Engineer: The target is the DUF4097 and DUF4098 domain-containing protein YvlB from Nonomuraea: MPVFSTPTPPAVHVDLPAGDLRVCATERQDTVVEVRPAEPASSDDHAYARSILVEQADGVITVKAPDGQRSRRAVHVDIALPEGSSLLAHTASTDVTTTGRLGEVAITCASGDVTVEHAVALRITTASGDVRCDVIEGDAVIDATSGKVGVGSVGGHVNVTTASGSAVIGRAHGDVTSRTASGDIVVHAVTRGQVNARSASGNVTLAVTEGSAAWLEISSLSGRVSSELEQSGEPGDAAETLEVHARTLSGDIAVLRASTR

The starting design is an 88-residue minibinder: SRRLADIDLVLTENRRIEEGDLRVEIEVDGNRIRIEIRFRNAAGNRVEWTLIFSKSSLKRGIGIVLDSNDLRVEVERDDDGDFTLRIR

Here is the predicted structure of the unmutated complex.
Amino acid sequence: MPVFSTPTPPAVHVDLPAGDLRVCATERQDTVVEVRPAEPASSDDHAYARSILVEQADGVITVKAPDGQRSRRAVHVDIALPEGSSLLAHTASTDVTTTGRLGEVAITCASGDVTVEHAVALRITTASGDVRCDVIEGDAVIDATSGKVGVGSVGGHVNVTTASGSAVIGRAHGDVTSRTASGDIVVHAVTRGQVNARSASGNVTLAVTEGSAAWLEISSLSGRVSSELEQSGEPGDAAETLEVHARTLSGDIAVLRASTR
Amino acid sequence: SRRLADIDLVLTENRRIEEGDLRVEIEVDGNRIRIEIRFRNAAGNRVEWTLIFSKSSLKRGIGIVLDSNDLRVEVERDDDGDFTLRIR
């Protein structure tokens, strides 16, 4: 079980075909990489786990499956590392889960689910997996071809693109761009900036934080449009401003005030 | 580009407007404005838009734009805080 001295948060590069990757950021000065066989009773899985390259060079920790395997085998990888460490992961059918506060996170996967608890910045590309992110301090870019995307809170700009999946954003503090072909778009709270939401055959629901002054441009070719922008008090001169551009072809669009409940 | 209506009015009182297939109902209740717009698009489908807002919720200048291929609705807030409705 490799242990690396990392008093400055490292960059971690992961290249795995199948299995799962778990990354845990805590207050620590070292990085521990544990590679386990997917099936503990399998001698082939033990041999595969031993074949995974784990090394540190130039401030980068690399976890890589060997090239040229005739069959894809699963492996369990657990990484414990300092808060603020960066992660670059390329996977095929590997589930990725992170906990604790990471720095920059970039994940490309084909058919695995991705869960990120907390990152400074985020980029995720997946073909057929679901994506869930809880807290992103800065910008988030998520491209999920046929999966559902959920983002809890984004401090910067958020861009979510799907083809056949829905996008749900809990709270956005910067610009929002979301596009899908056959899925719904929901933003539960947006405070300022520009919102661009487009679906071809789905509904768009956008909730605007109370107190924001808004400008709306909304288009639906064959659906209903509703806008309920009531508020209990007058905004001050320093009220946040918001531009909303929402479009669908055959769905409904609702723009309303965010719930305080 | 067939035009269903040409409406330009200040939102100061309750109004009901019917022009061909276009129906517009306006309620003004202090700080609250409700606008319902119903029309048929070029394909013959009924379209219904409902706007409810507090006057203080919208930016000065242009506050709301609703658009389809057949009808454009603009609600504008001027510097005096008055609201106008334009439909074309």

How does it sit?

Analyst: It pairs edge to edge with two target strands. Binder strand 5 makes backbone hydrogen bonds to the target's Val225, Ser227 and Leu229, and strand 6 to Leu216 and Ile218. The loop between them lies by the target's Ala214 and Arg257. All structures and outcomes here are model-based predictions, untested by experiment.

Engineer: Is there any binding benefit from changing leucine 58 to phenylalanine and serine 68 to asparagine together?

Analyst: Yes, a predicted benefit. In the binder's loop, Phe58 only grazes the target's Ala214 and Leu229, as leucine does. On strand 6, Ser68 skims the target's Ser220, whereas the longer Asn68 rests against Leu221 and hydrogen-bonds to its backbone. This variant cannot divide the credit. Both substitutions enter the parent sequence, the best design so far.

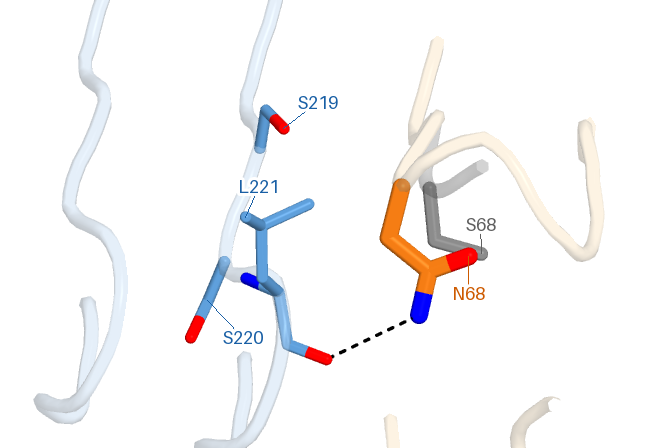
Serine 68 to asparagine near target Ser219, Ser220 and Leu221, with the old side chain gray, the new one orange and target residues blue. Throughout, dashed lines are the polar contacts of just the one model drawn; a bond that most other predictions lack is treated as absent in the text.

Engineer: Say whether leucine 66 to glutamate raises binding.

Analyst: It doesn't; it lowers predicted binding. Leu66, on strand 6, lies against the target's Ile218 and Val225, while the glutamate variant has no reliable placement. A charge probably suits that nonpolar patch poorly. Leucine stays.

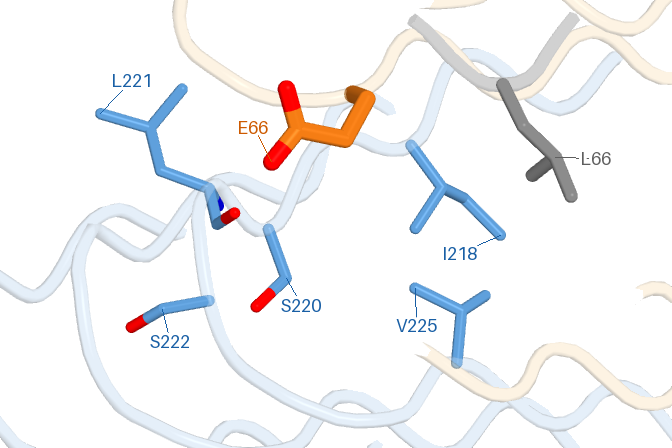
Leucine 66 to glutamate, overlaid on the earlier design's pose, with target Ile218, Ser220, Leu221, Ser222 and Val225.

Engineer: Predict the consequence of arginine 32 to tyrosine for target engagement.

Analyst: Probably much weaker engagement. Arg32 reaches from strand 4 to form a salt bridge with the target's Glu230. With tyrosine, the binder's position becomes uncertain. A neutral ring cannot replace the charge pairing, which may explain the loss, and arginine is kept.

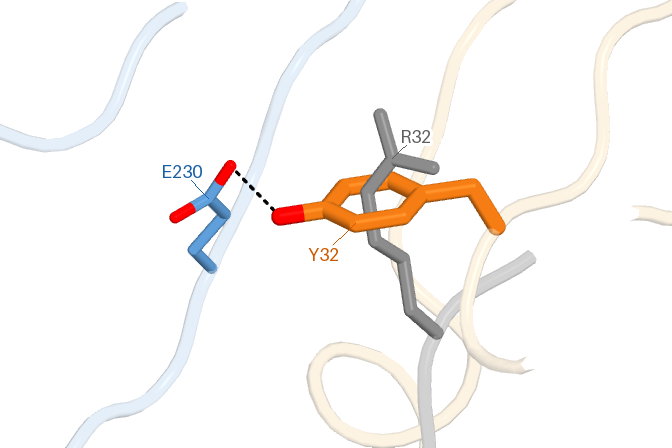
Arginine 32 to tyrosine beside target Glu230.

Engineer: Does isoleucine 62 to methionine weaken or strengthen binding?

Analyst: It strengthens it, in the model. Ile62, on strand 6, leans on the target's Trp215. Met62 keeps that contact and also reaches Ala213 and Thr241, so its longer, flexible chain seems to cover the surface better. It joins the parent sequence.

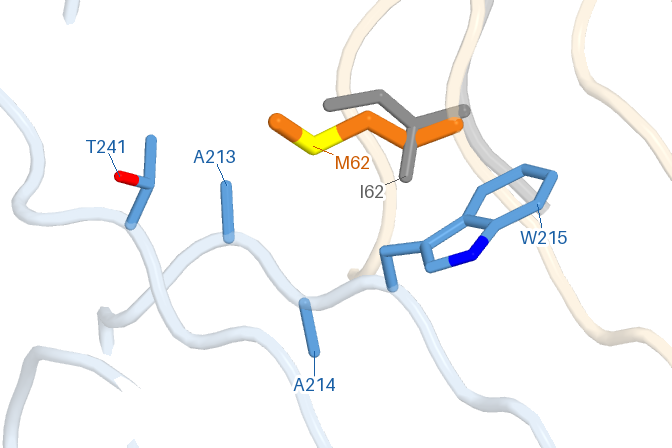
Isoleucine 62 to methionine with target Ala213, Ala214, Trp215 and Thr241.

Engineer: Would the phenylalanine 53 to valine variant bind better or worse than the parent sequence?

Analyst: Far worse, by prediction. Phe53, on strand 5, sits against the target's Leu229, while valine makes no lasting contact. The binder's neighbouring Ser54 also loses its hydrogen bonds to the backbone of Leu229 and Gln231. The large ring apparently steadies this end of the strand pairing, and it stays.

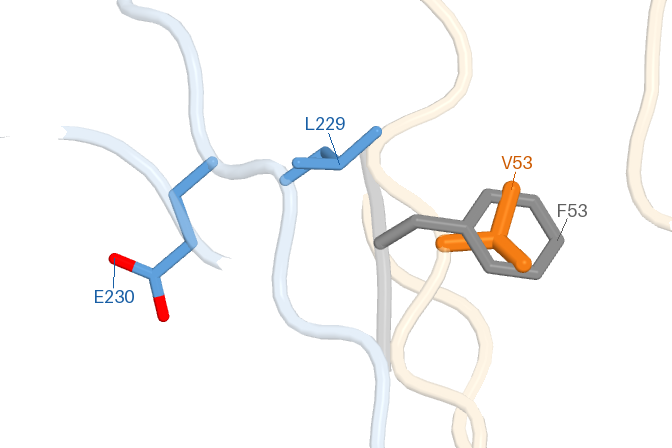
Phenylalanine 53 to valine near target Leu229 and Glu230.

Engineer: Should phenylalanine 58 to leucine be considered a gain-of-binding variant?

Analyst: No, it is expected to lose binding. In the current parent sequence, Phe58 nestles against the target's Ala214, which leucine only brushes. This reversal isolates half of the earlier pair and supports a contribution from the ring, while leaving Asn68's share unknown. Phenylalanine remains.

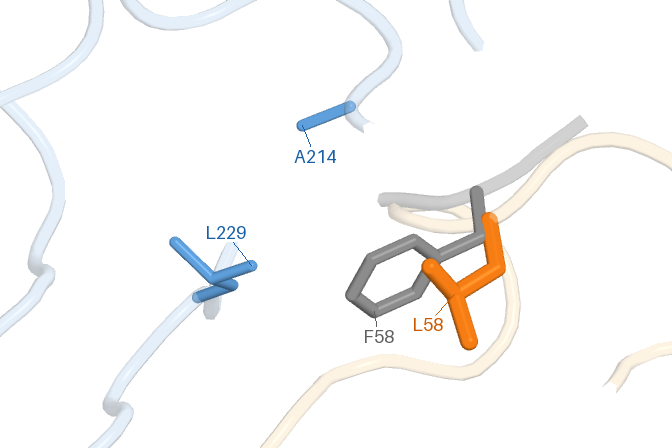
Phenylalanine 58 to leucine with target Ala214 and Leu229.

Engineer: Any binding benefit from glutamate 48 to glutamine?

Analyst: No predicted benefit, and no harm. Either residue on strand 5 makes the same backbone hydrogen bond with the target's Val225. That bond needs no side-chain charge, which may be why removing it matters little. The parent sequence keeps glutamate.

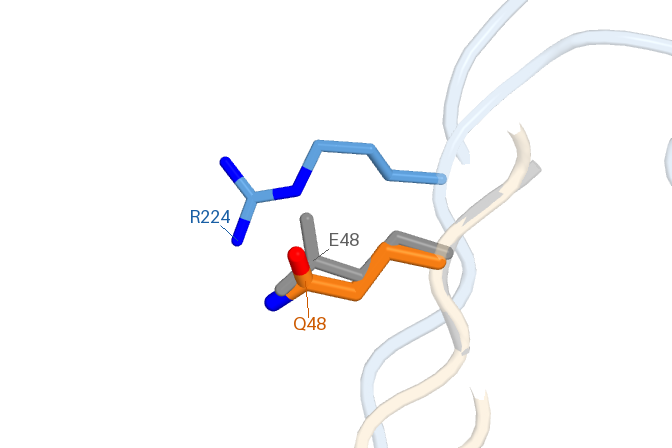
Glutamate 48 to glutamine beside target Arg224.

Engineer: Say whether glycine 63 to leucine raises binding.

Analyst: It doesn't; modelled binding falls. Leu63 preserves glycine's backbone pairing between strand 6 and the target's Leu216, and even adds contact with Trp215. The contacts don't explain the decline. The binder may need glycine's small size or backbone freedom here, and the substitution is dropped.

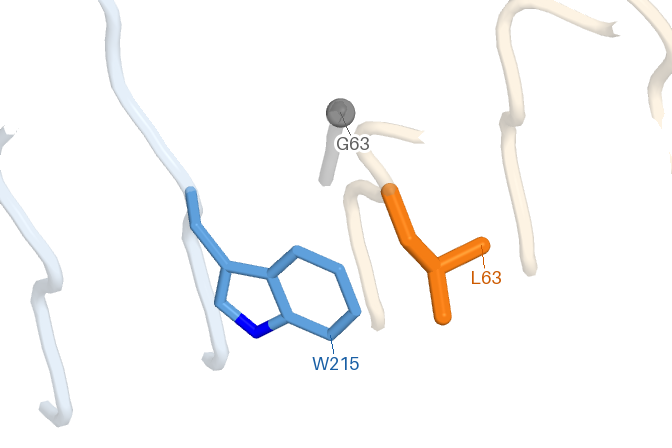
Glycine 63 to leucine next to target Trp215.

Engineer: What would glutamate 74 to arginine do to target engagement?

Analyst: Probably strengthen it. Glu74, on strand 7, has no persistent contact with the target. Arg74 lies against the target's Trp215, and the binder's Glu76 now meets that ring too. Arginine's flat, positive tip often sits well on aromatic rings, a plausible reason for the gain. It is carried forward.

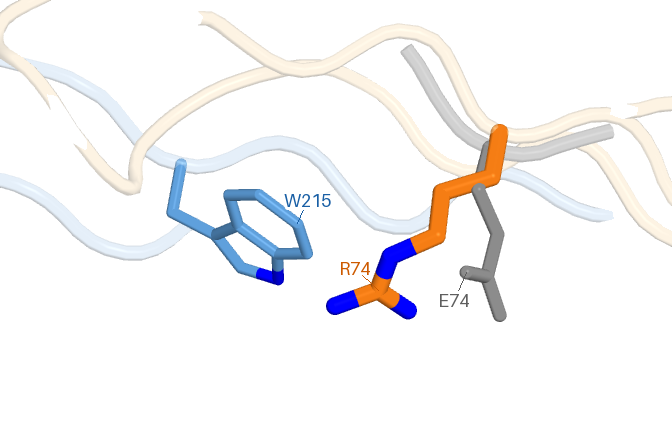
Glutamate 74 to arginine with target Trp215.

Engineer: Does valine 47 to arginine weaken or strengthen binding?

Analyst: The prediction is that it weakens it. Val47, on strand 5, lightly touches the target's loop at Leu221 and Gly223. Arginine reaches Ser222 and hydrogen-bonds to its backbone, but the binder's Val65 loses contact with the target's Glu217. The new bond may come at the cost of fit elsewhere, so valine stays.

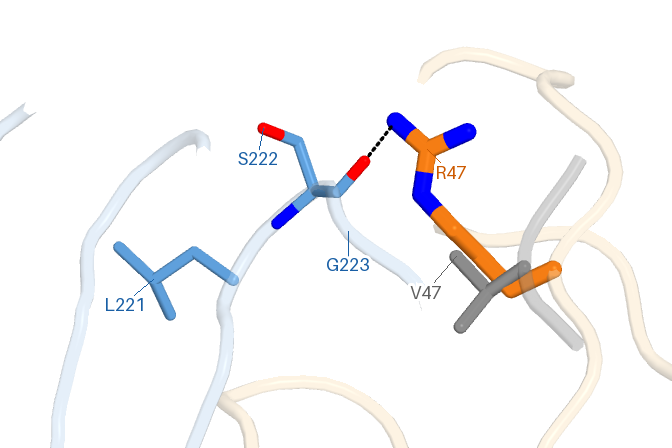
Valine 47 to arginine by target Leu221, Ser222 and Gly223.

Engineer: Would the serine 57 to glutamine variant bind better or worse?

Analyst: Worse than the parent sequence, as computed. Ser57, in the binder's loop, hydrogen-bonds to the target's Arg257 and the backbone of Leu229. Glutamine keeps the Arg257 bond and touches Leu229, but bonds to the backbone of Ser212 instead. The binder's Val65 and Glu76 also lose their contacts with Glu217 and Trp215, respectively. The longer chain may shift the binder, and serine is retained.

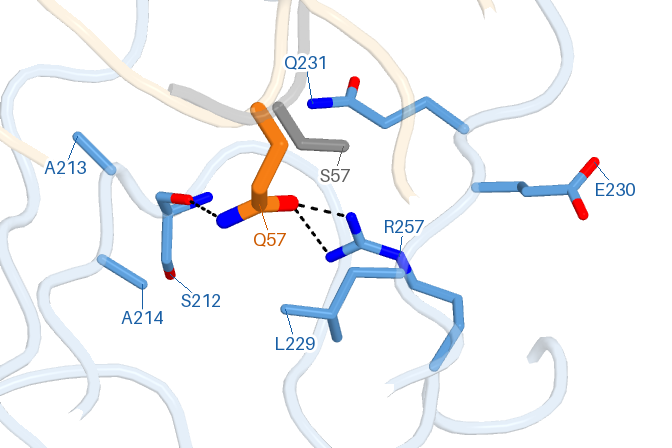
Serine 57 to glutamine among target Ser212, Ala213, Ala214, Leu229, Glu230, Gln231 and Arg257.

Engineer: Does glutamate 76 to lysine count as a gain-of-binding variant?

Analyst: No, predicted binding is neutral. On strand 7, lysine has a fainter contact with the target's Trp215 than glutamate does, while the binder's Lys59 gains a hydrogen bond to the backbone of the target's Asp237. These changes may offset each other. Glutamate stays.

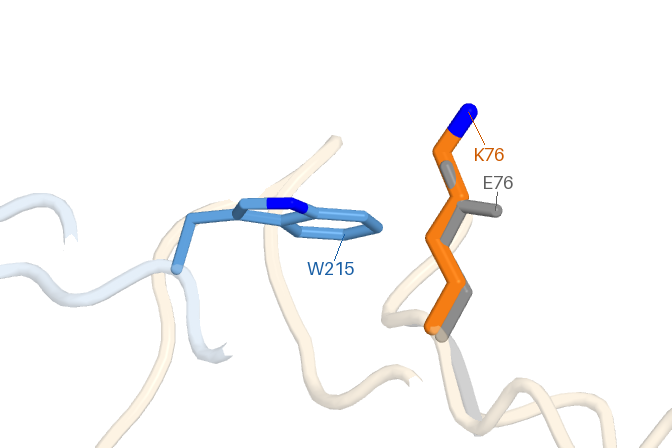
Glutamate 76 to lysine beside target Trp215.

Engineer: Any binding benefit from leucine 66 to alanine?

Analyst: Yes, a computed benefit. Alanine only skims the target's Ile218 and Val225, where leucine sits snugly, but the surroundings rearrange. The binder's Trp49 gains contact with Arg224 and a hydrogen bond to the Gly223 backbone, and its Asp67 bonds to Ser219. In exchange, binder residues Glu48 and Asn68 lose their bonds to Val225 and Leu221, and Arg77 loses a salt bridge with the target's Glu234. A smaller side chain may let the neighbours settle better without bringing glutamate's charge to this patch. Alanine enters the parent sequence.

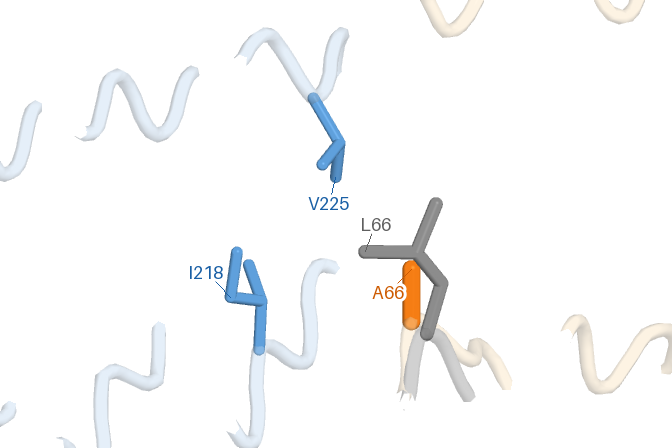
Leucine 66 to alanine with target Ile218 and Val225.

Engineer: Say whether aspartate 67 to serine raises binding.

Analyst: It doesn't; predicted binding is flat. Both residues pair strand 6 with the backbone of the target's Ile218 and Ser220. Aspartate's side chain bonds to Ser219, while serine does so through its backbone. The main chain seems to do most of the work, and Asp67 remains.

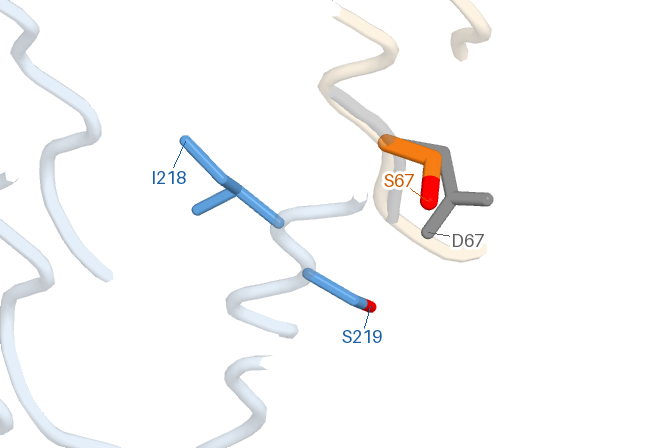
Aspartate 67 to serine near target Ile218 and Ser219.

Engineer: Predict the consequence of tryptophan 49 to methionine for target engagement.

Analyst: Probably far weaker engagement. Trp49, on strand 5, covers the target's Arg224 and Val225 and hydrogen-bonds to the Gly223 backbone. Methionine keeps only the Val225 contact. The binder's Glu48 gains a salt bridge with Arg224 and backbone pairing with Val225, and Ala66 settles against Ile218, but these apparently cannot replace a broad ring that also donates a hydrogen bond. Tryptophan stays.

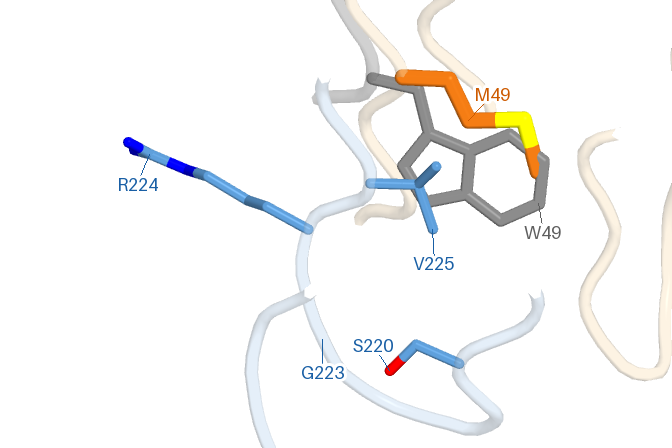
Tryptophan 49 to methionine with target Ser220, Gly223, Arg224 and Val225.

Engineer: Which design comes out best overall?

Analyst: The one carrying Phe58, Met62, Ala66, Asn68 and Arg74. It is predicted to bind far better than the start, with a confidently modelled interface.

Its sequence is: SRRLADIDLVLTENRRIEEGDLRVEIEVDGNRIRIEIRFRNAAGNRVEWTLIFSKSSFKRGMGIVADNNDLRVRVERDDDGDFTLRIR

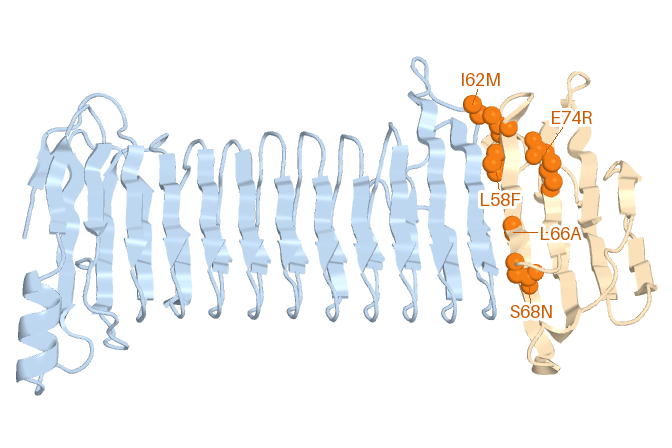
The whole final complex, with the target pale blue, the binder pale orange and side chains that differ from the start as orange spheres.

Engineer: So what does this target want from a binder?

Analyst: The predictions favor backbone pairing along both target strands, Leu216 to Ser220 and Val225 to Leu229, supported by a few well-matched side chains. The largest predicted losses come from replacing the binder's Arg32, a positive partner for Glu230; Trp49, a broad ring over Arg224 and Val225; and Phe53, a large hydrophobe against Leu229.

Around those, they favor phenylalanine at binder position 58 by Ala214, methionine at 62 reaching Ala213 and Thr241, and arginine at 74 against Trp215. Asn68 touches Leu221, though its own benefit is unresolved. Positions 48, 67 and 76 tolerate the polar substitutions tried.

Elsewhere they favor compact residues: valine at 47, serine at 57, glycine at 63 and alanine at 66. They argue against a negative charge beside the target's Ile218 and Val225, and against adding bulk just to make another contact, since that can accompany weaker predicted binding.